Editing a nanobody against a bacterial SH3 domain-containing protein

The target is an SH3 domain-containing protein from Bacteria; the sequence shown may be only one of its domains.

Target sequence: MALLRVSGFHNIAAQPQREEELILNTAHIMLAYPDIQSPSRGTLVQLVHGDQILIAMKFDEFWTLVQRET
Starting nanobody, numbered sequentially along the chain: DVQLVESGGGSVQAGGSLRLSCAASGKILSIYSMGWFRQAPGKEREGVAAGPSSSGRTYYADSVKGRFTVSLDNAENTVYLQMNSLKPEDTALYYCAALVVTEDSDGDYYLYQYWGQGTQVTVSS

A model of the two together, with the target as the first chain:
């Protein structure tokens, strides 16, 4: 378990949000995917409680970060 | 315009097995993920198992690793949860969830998460 400081968007499935800094607990990550709209710049993260966030980091970078910190 | 239908819940004695299934139907361009959540009375909803994703990755909650297996039939848009060695603490309402790619009227894609109604699993000691 690690707490990551990342840039991204909350609740992207509901409506557009402003980019902000987020604290992400790696224990809350279910699965992660390259963003459909911007796969070179974004990662969609599905959380264990059912919510999603969009991380402003491409998938390979994000996944490397998660693996390094856990 | 997308419906998720769970089945396979029921009552079983501890040590037993159940197989849940969840079929997605409706207006679906593609599915990012399908998986299972559960909620026991007085507890928060928790992710149980999901995947495999397009990259082959699968999620399991620590409490179910080695006992539960999630699998996906892409041709039928159906996810399964094989639950073995069931324990009383597995008793919960099990929900299917699917993260689906949808197309809006402008031809842009977006994601929306759909939920089933839930199927009850009860494990008696």
């Amino acid at each position: 378990m690690a707490l990551l400081r990342v840039s991204g968007f909350h609740n992207i499935a509901a409506q557009p949000q402003r980019e902000e800094e987020l604290i992400l607990n790696t224990a809350h990550i279910m699965l992660a995917y390259p963003d459909i709209q911007s796969p070179s710049r974004g990662t969609l993260v599905q959380l264990v409680h059912g919510d999603q966030i969009l991380i402003a980091m491409k998938f390979d970078e994000f996944w490397t970060l998660v693996q390094r910190e856990t | 315009d997308v419906q998720l239908v769970e089945s396979g819940g029921g009552s079983v004695q501890a040590g037993g097995s159940l197989r849940l299934s969840c079929a997605a139907s409706g207006k679906i361009l593609s599915i990012y993920s399908m998986g299972w959540f559960r909620q026991a009375p007085g507890k928060e909803r928790e992710g149980v198992a999901a995947g495999p994703s397009s990259s082959g990755r699968t999620y399991y909650a620590d409490s179910v690793k080695g006992r539960f297996t999630v699998s996906l039939d892409n041709a039928e848009n159906t996810v399964y949860l094989q639950m073995n060695s069931l324990k009383p603490e597995d008793t919960a309402l099990y929900y299917c969830a699917a993260l689906v790619v949808t197309e809006d009227s402008d031809g842009d894609y977006y994601l929306y998460q759909y939920w089933g109604q839930g199927t009850q699993v009860t494990v008696s000691s």

Every structure and every change in binding described here is computed with a structure prediction model, not measured in a lab.

1. Q: The parent sequence is the best design so far, which at this point is the starting nanobody. Rate Y112G, an edit in CDR3: is it predicted to help, hurt, or be neutral?
A: Neutral, by prediction. Tyr112 has no steady contact with the target, and neither does Gly112. Nearby, the binder's Gln113 gives up a hydrogen bond to target Gln46 and packs on target Gln52 instead. Removing a large aromatic side chain probably costs little here because it was not touching the target. The parent sequence stays as it was.

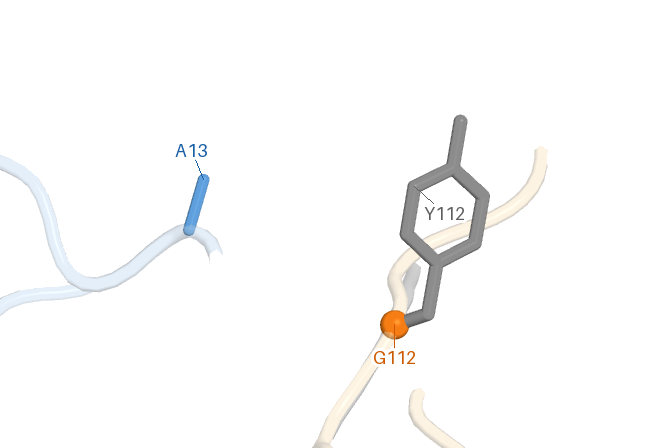
Close-up of Y112G, with the old side chain in gray, the new one in orange and target residue Ala13 in blue. Only one of the repeated predictions is pictured each time, with dashes for its possible hydrogen bonds; the text counts only contacts that most of the models share.

2. Q: Explain how S33R, an edit in CDR1, is predicted to change binding to the target.
A: It is predicted to erode binding severely. In the parent sequence, Ser33 hydrogen-bonds to target Tyr33 and Gln46 and packs against that same tyrosine. With Arg33, the model no longer settles on a trustworthy placement, so there are no new contacts to read. A likely reason is size and charge: arginine is far bulkier than serine and brings a positive charge to a spot where a small polar group was in close contact. The edit is dropped.

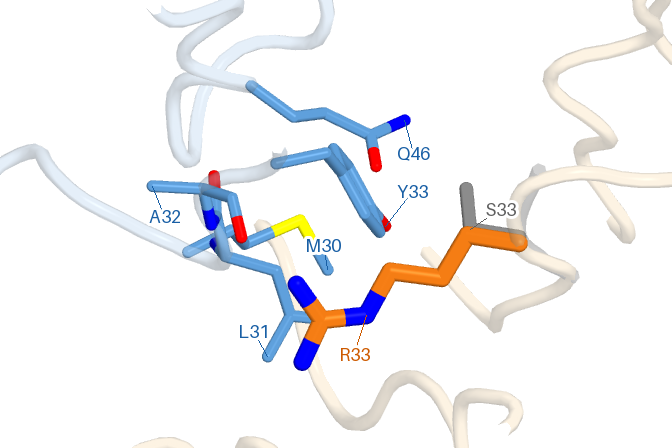
Close-up of S33R, the variant laid onto the earlier design's pose, with target residues Met30, Leu31, Ala32, Tyr33 and Gln46.

3. Q: Answer with up, down, or flat: how is L99M, an edit in CDR3, predicted to affect binding?
A: Up. Leu99 packs on target Gln52, while Met99 packs on target Tyr33 and Gln46, and the binder's Gln113 now covers Gln52. There are losses too. The binder's Tyr32 no longer hydrogen-bonds to the backbone of Pro34 or packs on Ile36, and Ser33 loses its hydrogen bond to Gln46. Methionine's longer nonpolar side chain may suit the face of Tyr33, but the contacts show a trade, not a pure gain. This design becomes the parent sequence.

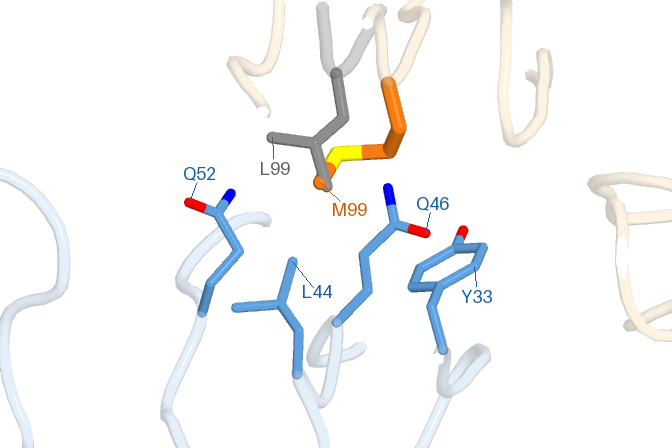
Close-up of L99M, with target residues Tyr33, Leu44, Gln46 and Gln52.

4. Q: Rate P52D, an edit in CDR2: is it predicted to help, hurt, or be neutral?
A: Neutral, by prediction. Pro52 has no steady contact with the target, and Asp52 only grazes target Leu31, Ala32 and Tyr33. Other binder residues shift: Met99 leaves Tyr33 and Gln46 for Gln52, Leu111 gains packing on Tyr33, and Tyr59 loses Leu31. None of the residues that Asp52 grazes carries a charge it could pair with, which may be why nothing is gained. The parent sequence is unchanged.

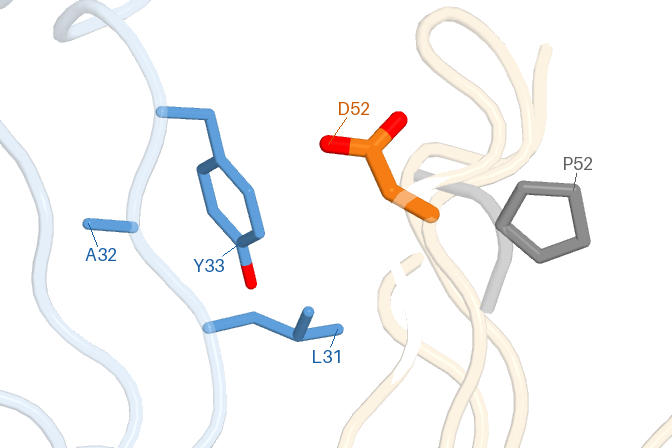
Close-up of P52D, with target residues Leu31, Ala32 and Tyr33.

5. Q: Explain how A50P and R57E, two CDR2 edits made together, are predicted to change binding to the target.
A: They are predicted to erode it severely. Before the edits, Ala50 lightly touches target Met30 and Leu31, and Arg57 packs on target Trp63. Afterwards the model has no dependable placement for the binder. Proline's rigid ring and the reversal of charge at position 57 are both plausible causes, but this design cannot separate them. Neither edit is kept.

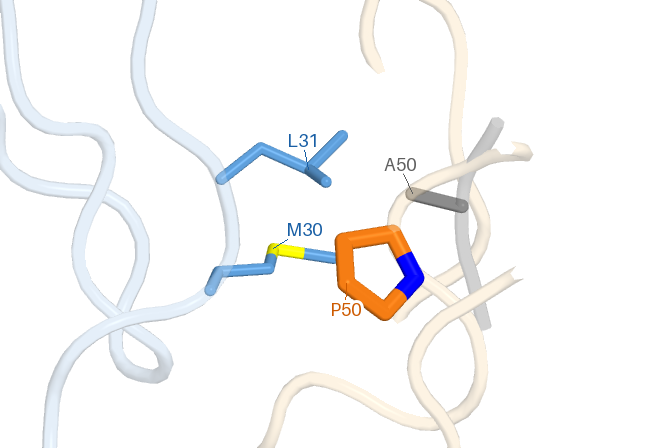
Close-up of A50P, the variant laid onto the earlier design's pose, with target residues Met30 and Leu31.

6. Q: Three CDR3 edits come together: M99L, which restores the starting residue, T102L and L111R. Up, down, or flat: how are they predicted to affect binding?
A: Up. Leu99 packs on target Tyr33, Leu44 and Gln46, one residue more than Met99 reached. Position 102 has no steady contact before or after. The largest change is at 111, where leucine packed only on target Leu44. Arg111 keeps that packing, forms a salt bridge with Asp35, and both hydrogen-bonds to and packs on Gln37. The binder's Tyr32 also recovers its packing on Ile36 and hydrogen-bonds to the backbones of Pro34 and Ile36, while Tyr109 loses a backbone hydrogen bond to Gln37. The pairing of opposite charges at Asp35 is a natural explanation, though the three edits share the credit. This design is the new parent sequence.

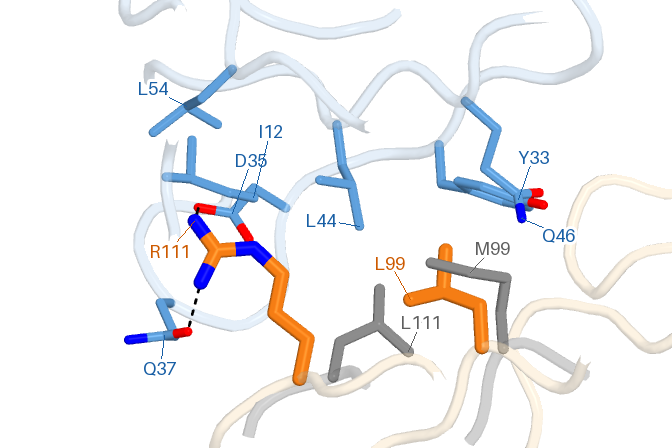
Close-up of L111R and M99L, with target residues Ile12, Tyr33, Asp35, Gln37, Leu44, Gln46 and Leu54.

7. Q: Rate S55N and R57K in CDR2 combined with L99Q in CDR3: are they predicted to help, hurt, or be neutral?
A: They hurt, and by a large margin in the prediction. In the parent sequence, Ser55 hydrogen-bonds to the backbone of target Ala32, Arg57 packs on Trp63, and Leu99 packs on Tyr33, Leu44 and Gln46. With all three replaced, no reliable pose remains. Glutamine puts a polar group where a nonpolar side chain was packing, which is one likely cost, but the edits were not tested apart. The parent sequence stands.

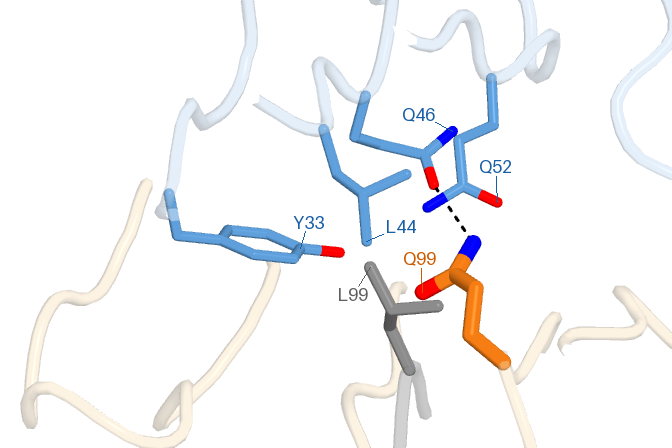
Close-up of L99Q, with target residues Tyr33, Leu44, Gln46 and Gln52.

8. Q: Explain how S54Y and S55G in CDR2, together with R111I in CDR3, are predicted to change binding to the target.
A: They are predicted to erode it, plainly but without losing the pose. Tyr54 gains packing on target Pro34 and Phe59, where Ser54 merely brushed Tyr33. Gly55 has no side chain to keep the hydrogen bond that Ser55 made to the backbone of Ala32. Ile111 still packs on Leu44 but loses the salt bridge to Asp35 and all contact with Gln37. Elsewhere, Leu99 gains Gln52 and Tyr109 loses Ile36. An uncharged isoleucine cannot pair with Asp35, which probably contributes, though its share is not isolated. The edits are not carried forward.

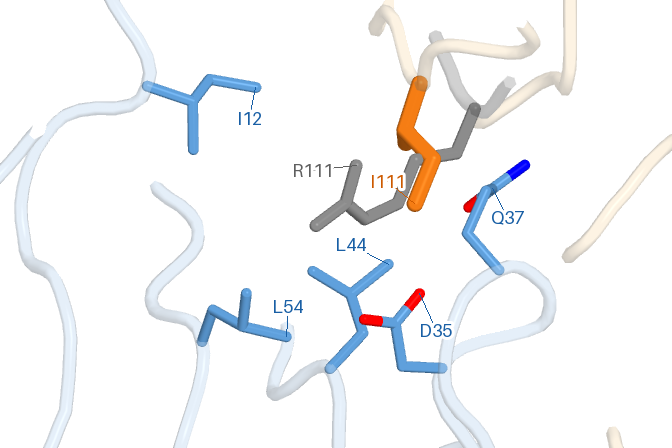
Close-up of R111I, with target residues Ile12, Asp35, Gln37, Leu44 and Leu54.

9. Q: Up, down, or flat: how is Y32R, an edit in CDR1, predicted to affect binding?
A: Down, and steeply. Tyr32 packs on target Tyr33, Ile36 and Leu44 and hydrogen-bonds to the backbones of Pro34 and Ile36. Once arginine takes its place, the model cannot position the binder with any assurance. Giving up an aromatic ring for a positive charge beside these largely nonpolar neighbors may be the cost. The parent sequence keeps Tyr32.

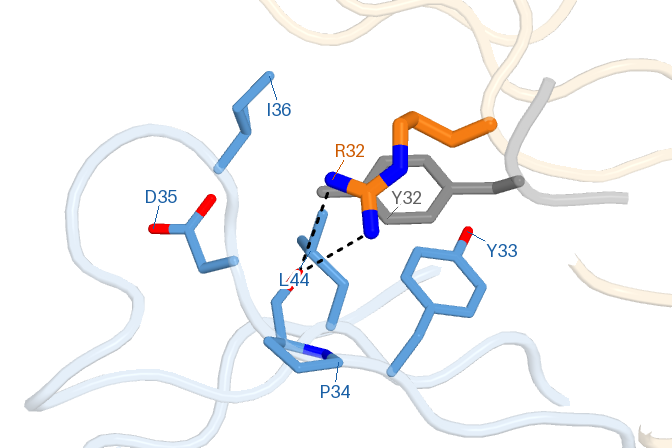
Close-up of Y32R, with target residues Tyr33, Pro34, Asp35, Ile36 and Leu44.

10. Q: Rate Y32R in CDR1 paired with P52D in CDR2: is the pair predicted to help, hurt, or be neutral?
A: It helps, according to the prediction. Arg32 packs on target Tyr33 and Ile36, but lacks tyrosine's packing on Leu44 and its hydrogen bonds to the backbones of Pro34 and Ile36. Asp52 again only grazes Leu31, Ala32 and Tyr33. Around them, Phe37 gains Gln46, Ala50 gains Leu31 and Leu99 gains Gln52, while Ser33 loses its hydrogen bond to Gln46, Ser53 loses Tyr33 and Arg57 loses Trp63. Y32R alone fails badly in this same parent sequence, and P52D alone is neutral in an earlier one, so the combination seems to matter. Asp52's negative charge may help balance Arg32's positive one, although the listed contacts do not show this. This design becomes the parent sequence.

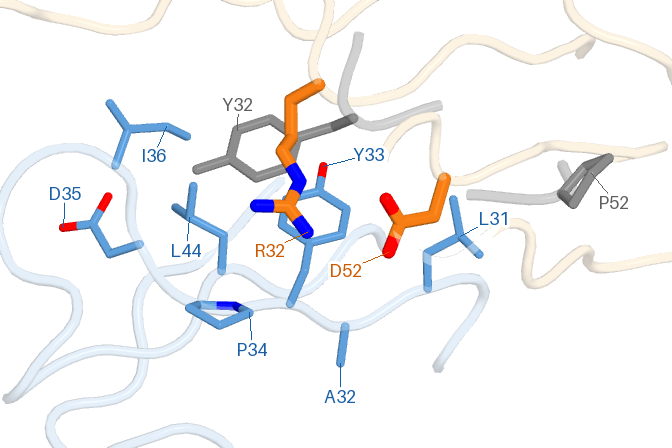
Close-up of Y32R and P52D, with target residues Leu31, Ala32, Tyr33, Pro34, Asp35, Ile36 and Leu44.

11. Q: Explain how S33D, an edit in CDR1, is predicted to change binding to the target.
A: It is predicted to weaken binding, by a plain margin. Asp33 keeps what Ser33 had, a hydrogen bond to target Tyr33 and packing against it, and adds packing on Leu31. Gln113 also gains Gln52, but Arg32 loses Ile36 and Leu99 loses Gln52. A negative charge against nonpolar Leu31 is a poor match, which may explain part of the drop. Ser33 stays in the parent sequence.

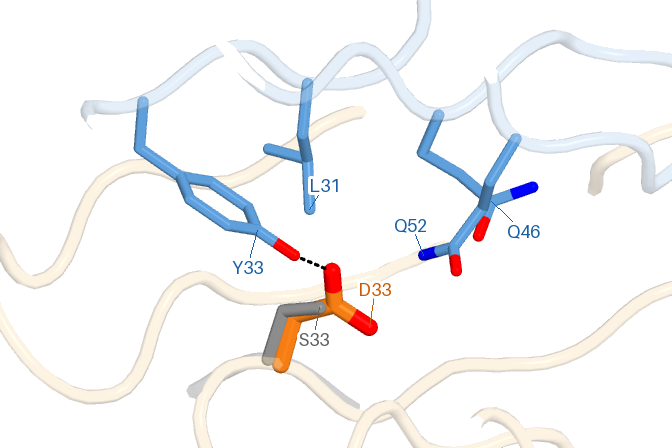
Close-up of S33D, with target residues Leu31, Tyr33, Gln46 and Gln52.

12. Q: Up, down, or flat: how is Y110F, an edit in CDR3, predicted to affect binding?
A: Flat. Tyr110 grazes target Gln37, and so does Phe110. The two side chains differ only by a hydroxyl group, which does not seem to matter at this spot. Asp52 gains packing on target Tyr33, without a visible benefit overall. The parent sequence is unchanged.

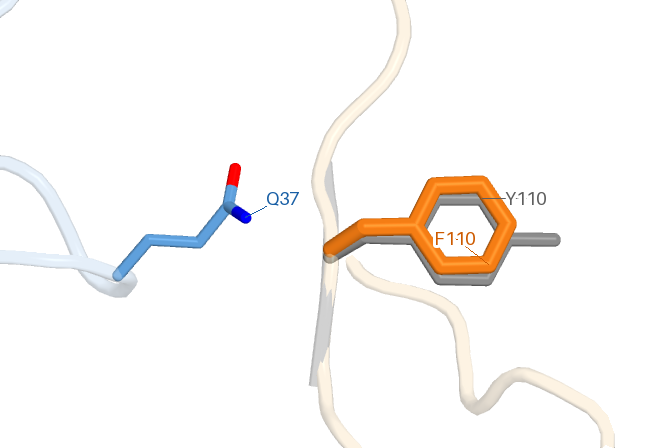
Close-up of Y110F, with target residue Gln37.

13. Q: Rate S33D in CDR1 combined with L99M in CDR3: is the pair predicted to help, hurt, or be neutral?
A: Neutral, by prediction. Asp33 makes the same contacts as when it was tried alone, with target Leu31 and Tyr33. Met99 keeps Leu99's packing on Gln52 but gives up Tyr33. Arg111 adds a backbone hydrogen bond to Gln37, Gln113 gains Gln52, and Arg32 loses Ile36. Since S33D alone is worse in this parent sequence, L99M appears to offset its cost, though the contacts do not make clear how. Neither edit is adopted.

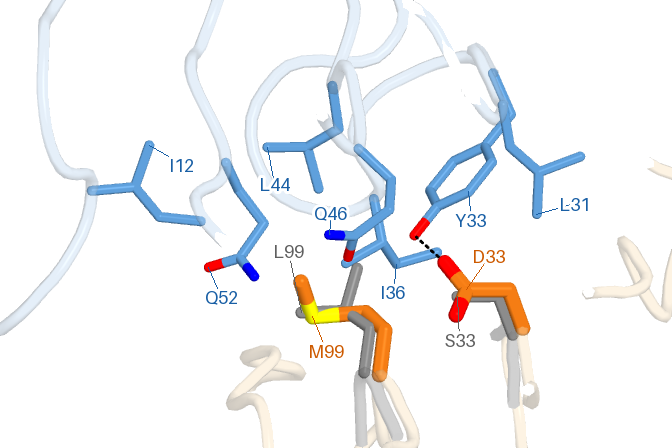
Close-up of L99M and S33D, with target residues Ile12, Leu31, Tyr33, Ile36, Leu44, Gln46 and Gln52.

14. Q: Explain how R32H in CDR1 and L99D in CDR3, made together, are predicted to change binding to the target.
A: They are predicted to erode it severely. Arg32 packs on target Tyr33 and Ile36, and Leu99 packs on Tyr33 and Gln52. With both replaced, the predicted complex is too uncertain to interpret. Aspartate places a negative charge where a nonpolar side chain was packing, a likely problem, but the effect of histidine cannot be separated from it. Both edits are dropped.

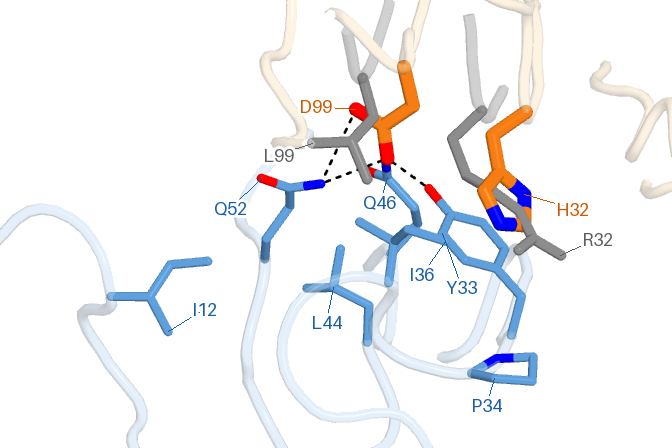
Close-up of L99D and R32H, with target residues Ile12, Tyr33, Pro34, Ile36, Leu44, Gln46 and Gln52.

15. Q: Up, down, or flat: how are A50V in CDR2 and Y109D in CDR3, made together, predicted to affect binding?
A: Down, by a large margin. Ala50 packs on target Leu31, while Tyr109 only skims Ile36 and Gln37. The edited pair leaves the model without a credible pose. Valine's extra bulk and aspartate's charge near nonpolar Ile36 are both possible causes, and nothing here tells them apart. The parent sequence is kept.

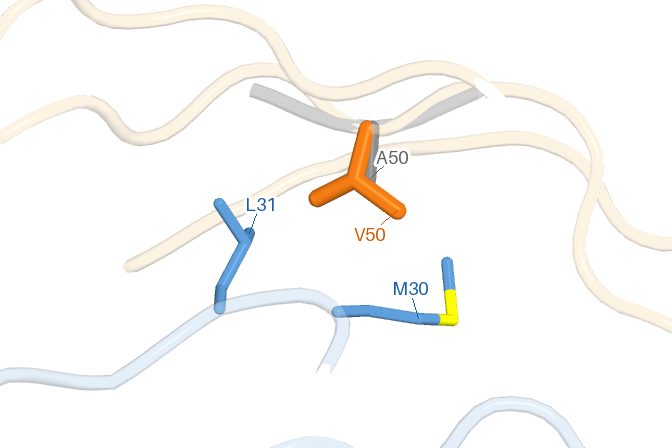
Close-up of A50V, the variant laid onto the earlier design's pose, with target residues Met30 and Leu31.

16. Q: Rate Q113Y, an edit in CDR3: is it predicted to help, hurt, or be neutral?
A: It hurts, plainly, in the prediction. Gln113 hydrogen-bonds to target Gln46 and to the backbone of Gly50. Tyr113 keeps the first bond and packs on Gln46 and Gln52, but loses the bond to Gly50. Elsewhere, Leu99 swaps Gln52 for Leu44, and Arg32 and Val101 both lose Ile36. The added aromatic packing probably does not make up for these losses. Gln113 stays.

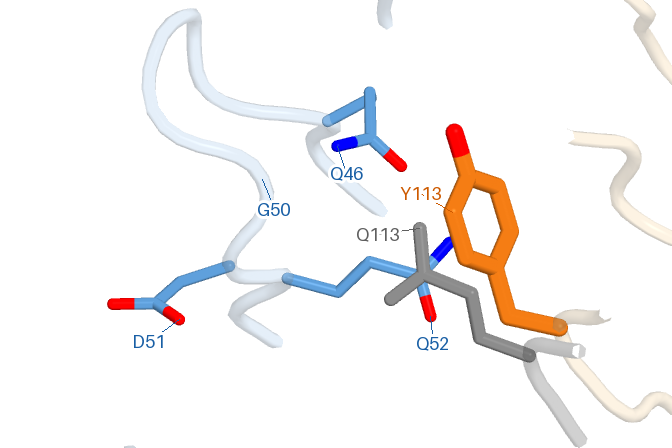
Close-up of Q113Y, with target residues Gln46, Gly50, Asp51 and Gln52.

The best design overall is the one from paragraph 10. It differs from the starting nanobody by Y32R, P52D, T102L and L111R, and is predicted to bind far better, with moderate confidence in its modelled interface.

Final design: DVQLVESGGGSVQAGGSLRLSCAASGKILSIRSMGWFRQAPGKEREGVAAGDSSSGRTYYADSVKGRFTVSLDNAENTVYLQMNSLKPEDTALYYCAALVVLEDSDGDYYRYQYWGQGTQVTVSS

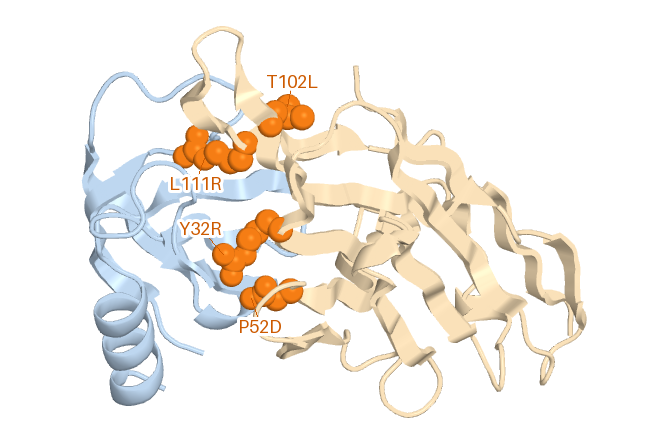
The whole final complex, with the target in pale blue, the binder in pale orange, and the side chains that differ from the start shown as orange spheres.

What this target wants from a binder

The predictions favor a small, polar serine at binder position 33, against target Tyr33. Arginine there fails, and aspartate costs binding unless L99M comes with it. Position 99 calls for a nonpolar side chain, leucine or methionine, near Tyr33, Gln46 and Gln52. Glutamine and aspartate appear there only in groups of edits that fail, so the warning against them is reasonable but unproven.

At position 111, the predictions favor a positive charge facing target Asp35. Arginine arrives in a group that gains, and its replacement by isoleucine belongs to a group that loses. Position 113 favors glutamine, which hydrogen-bonds to Gln46 and to the backbone of Gly50; tyrosine loses the second bond.

Position 32 depends on its surroundings. Tyrosine works in the earlier designs, and arginine works when Asp52 accompanies it but not alone. At position 50, beside Leu31, small alanine is the safer choice, since proline and valine both occur in failing pairs.

The framework also carries part of the interface, though none of it was edited. Arg45 and Gly47 hydrogen-bond to the target strand around Val48 and His49, and Phe37 and Trp115 pack near Gly50. Keeping these residues is the cautious course.

Positions 110 and 112 tolerate the edits tried, probably because they touch the target little or not at all. The main things to avoid are bulk or charge in the tight spot at 33, polar or charged groups in the nonpolar spot at 99, and the loss of hydrogen bonds to the target's backbone without something to replace them.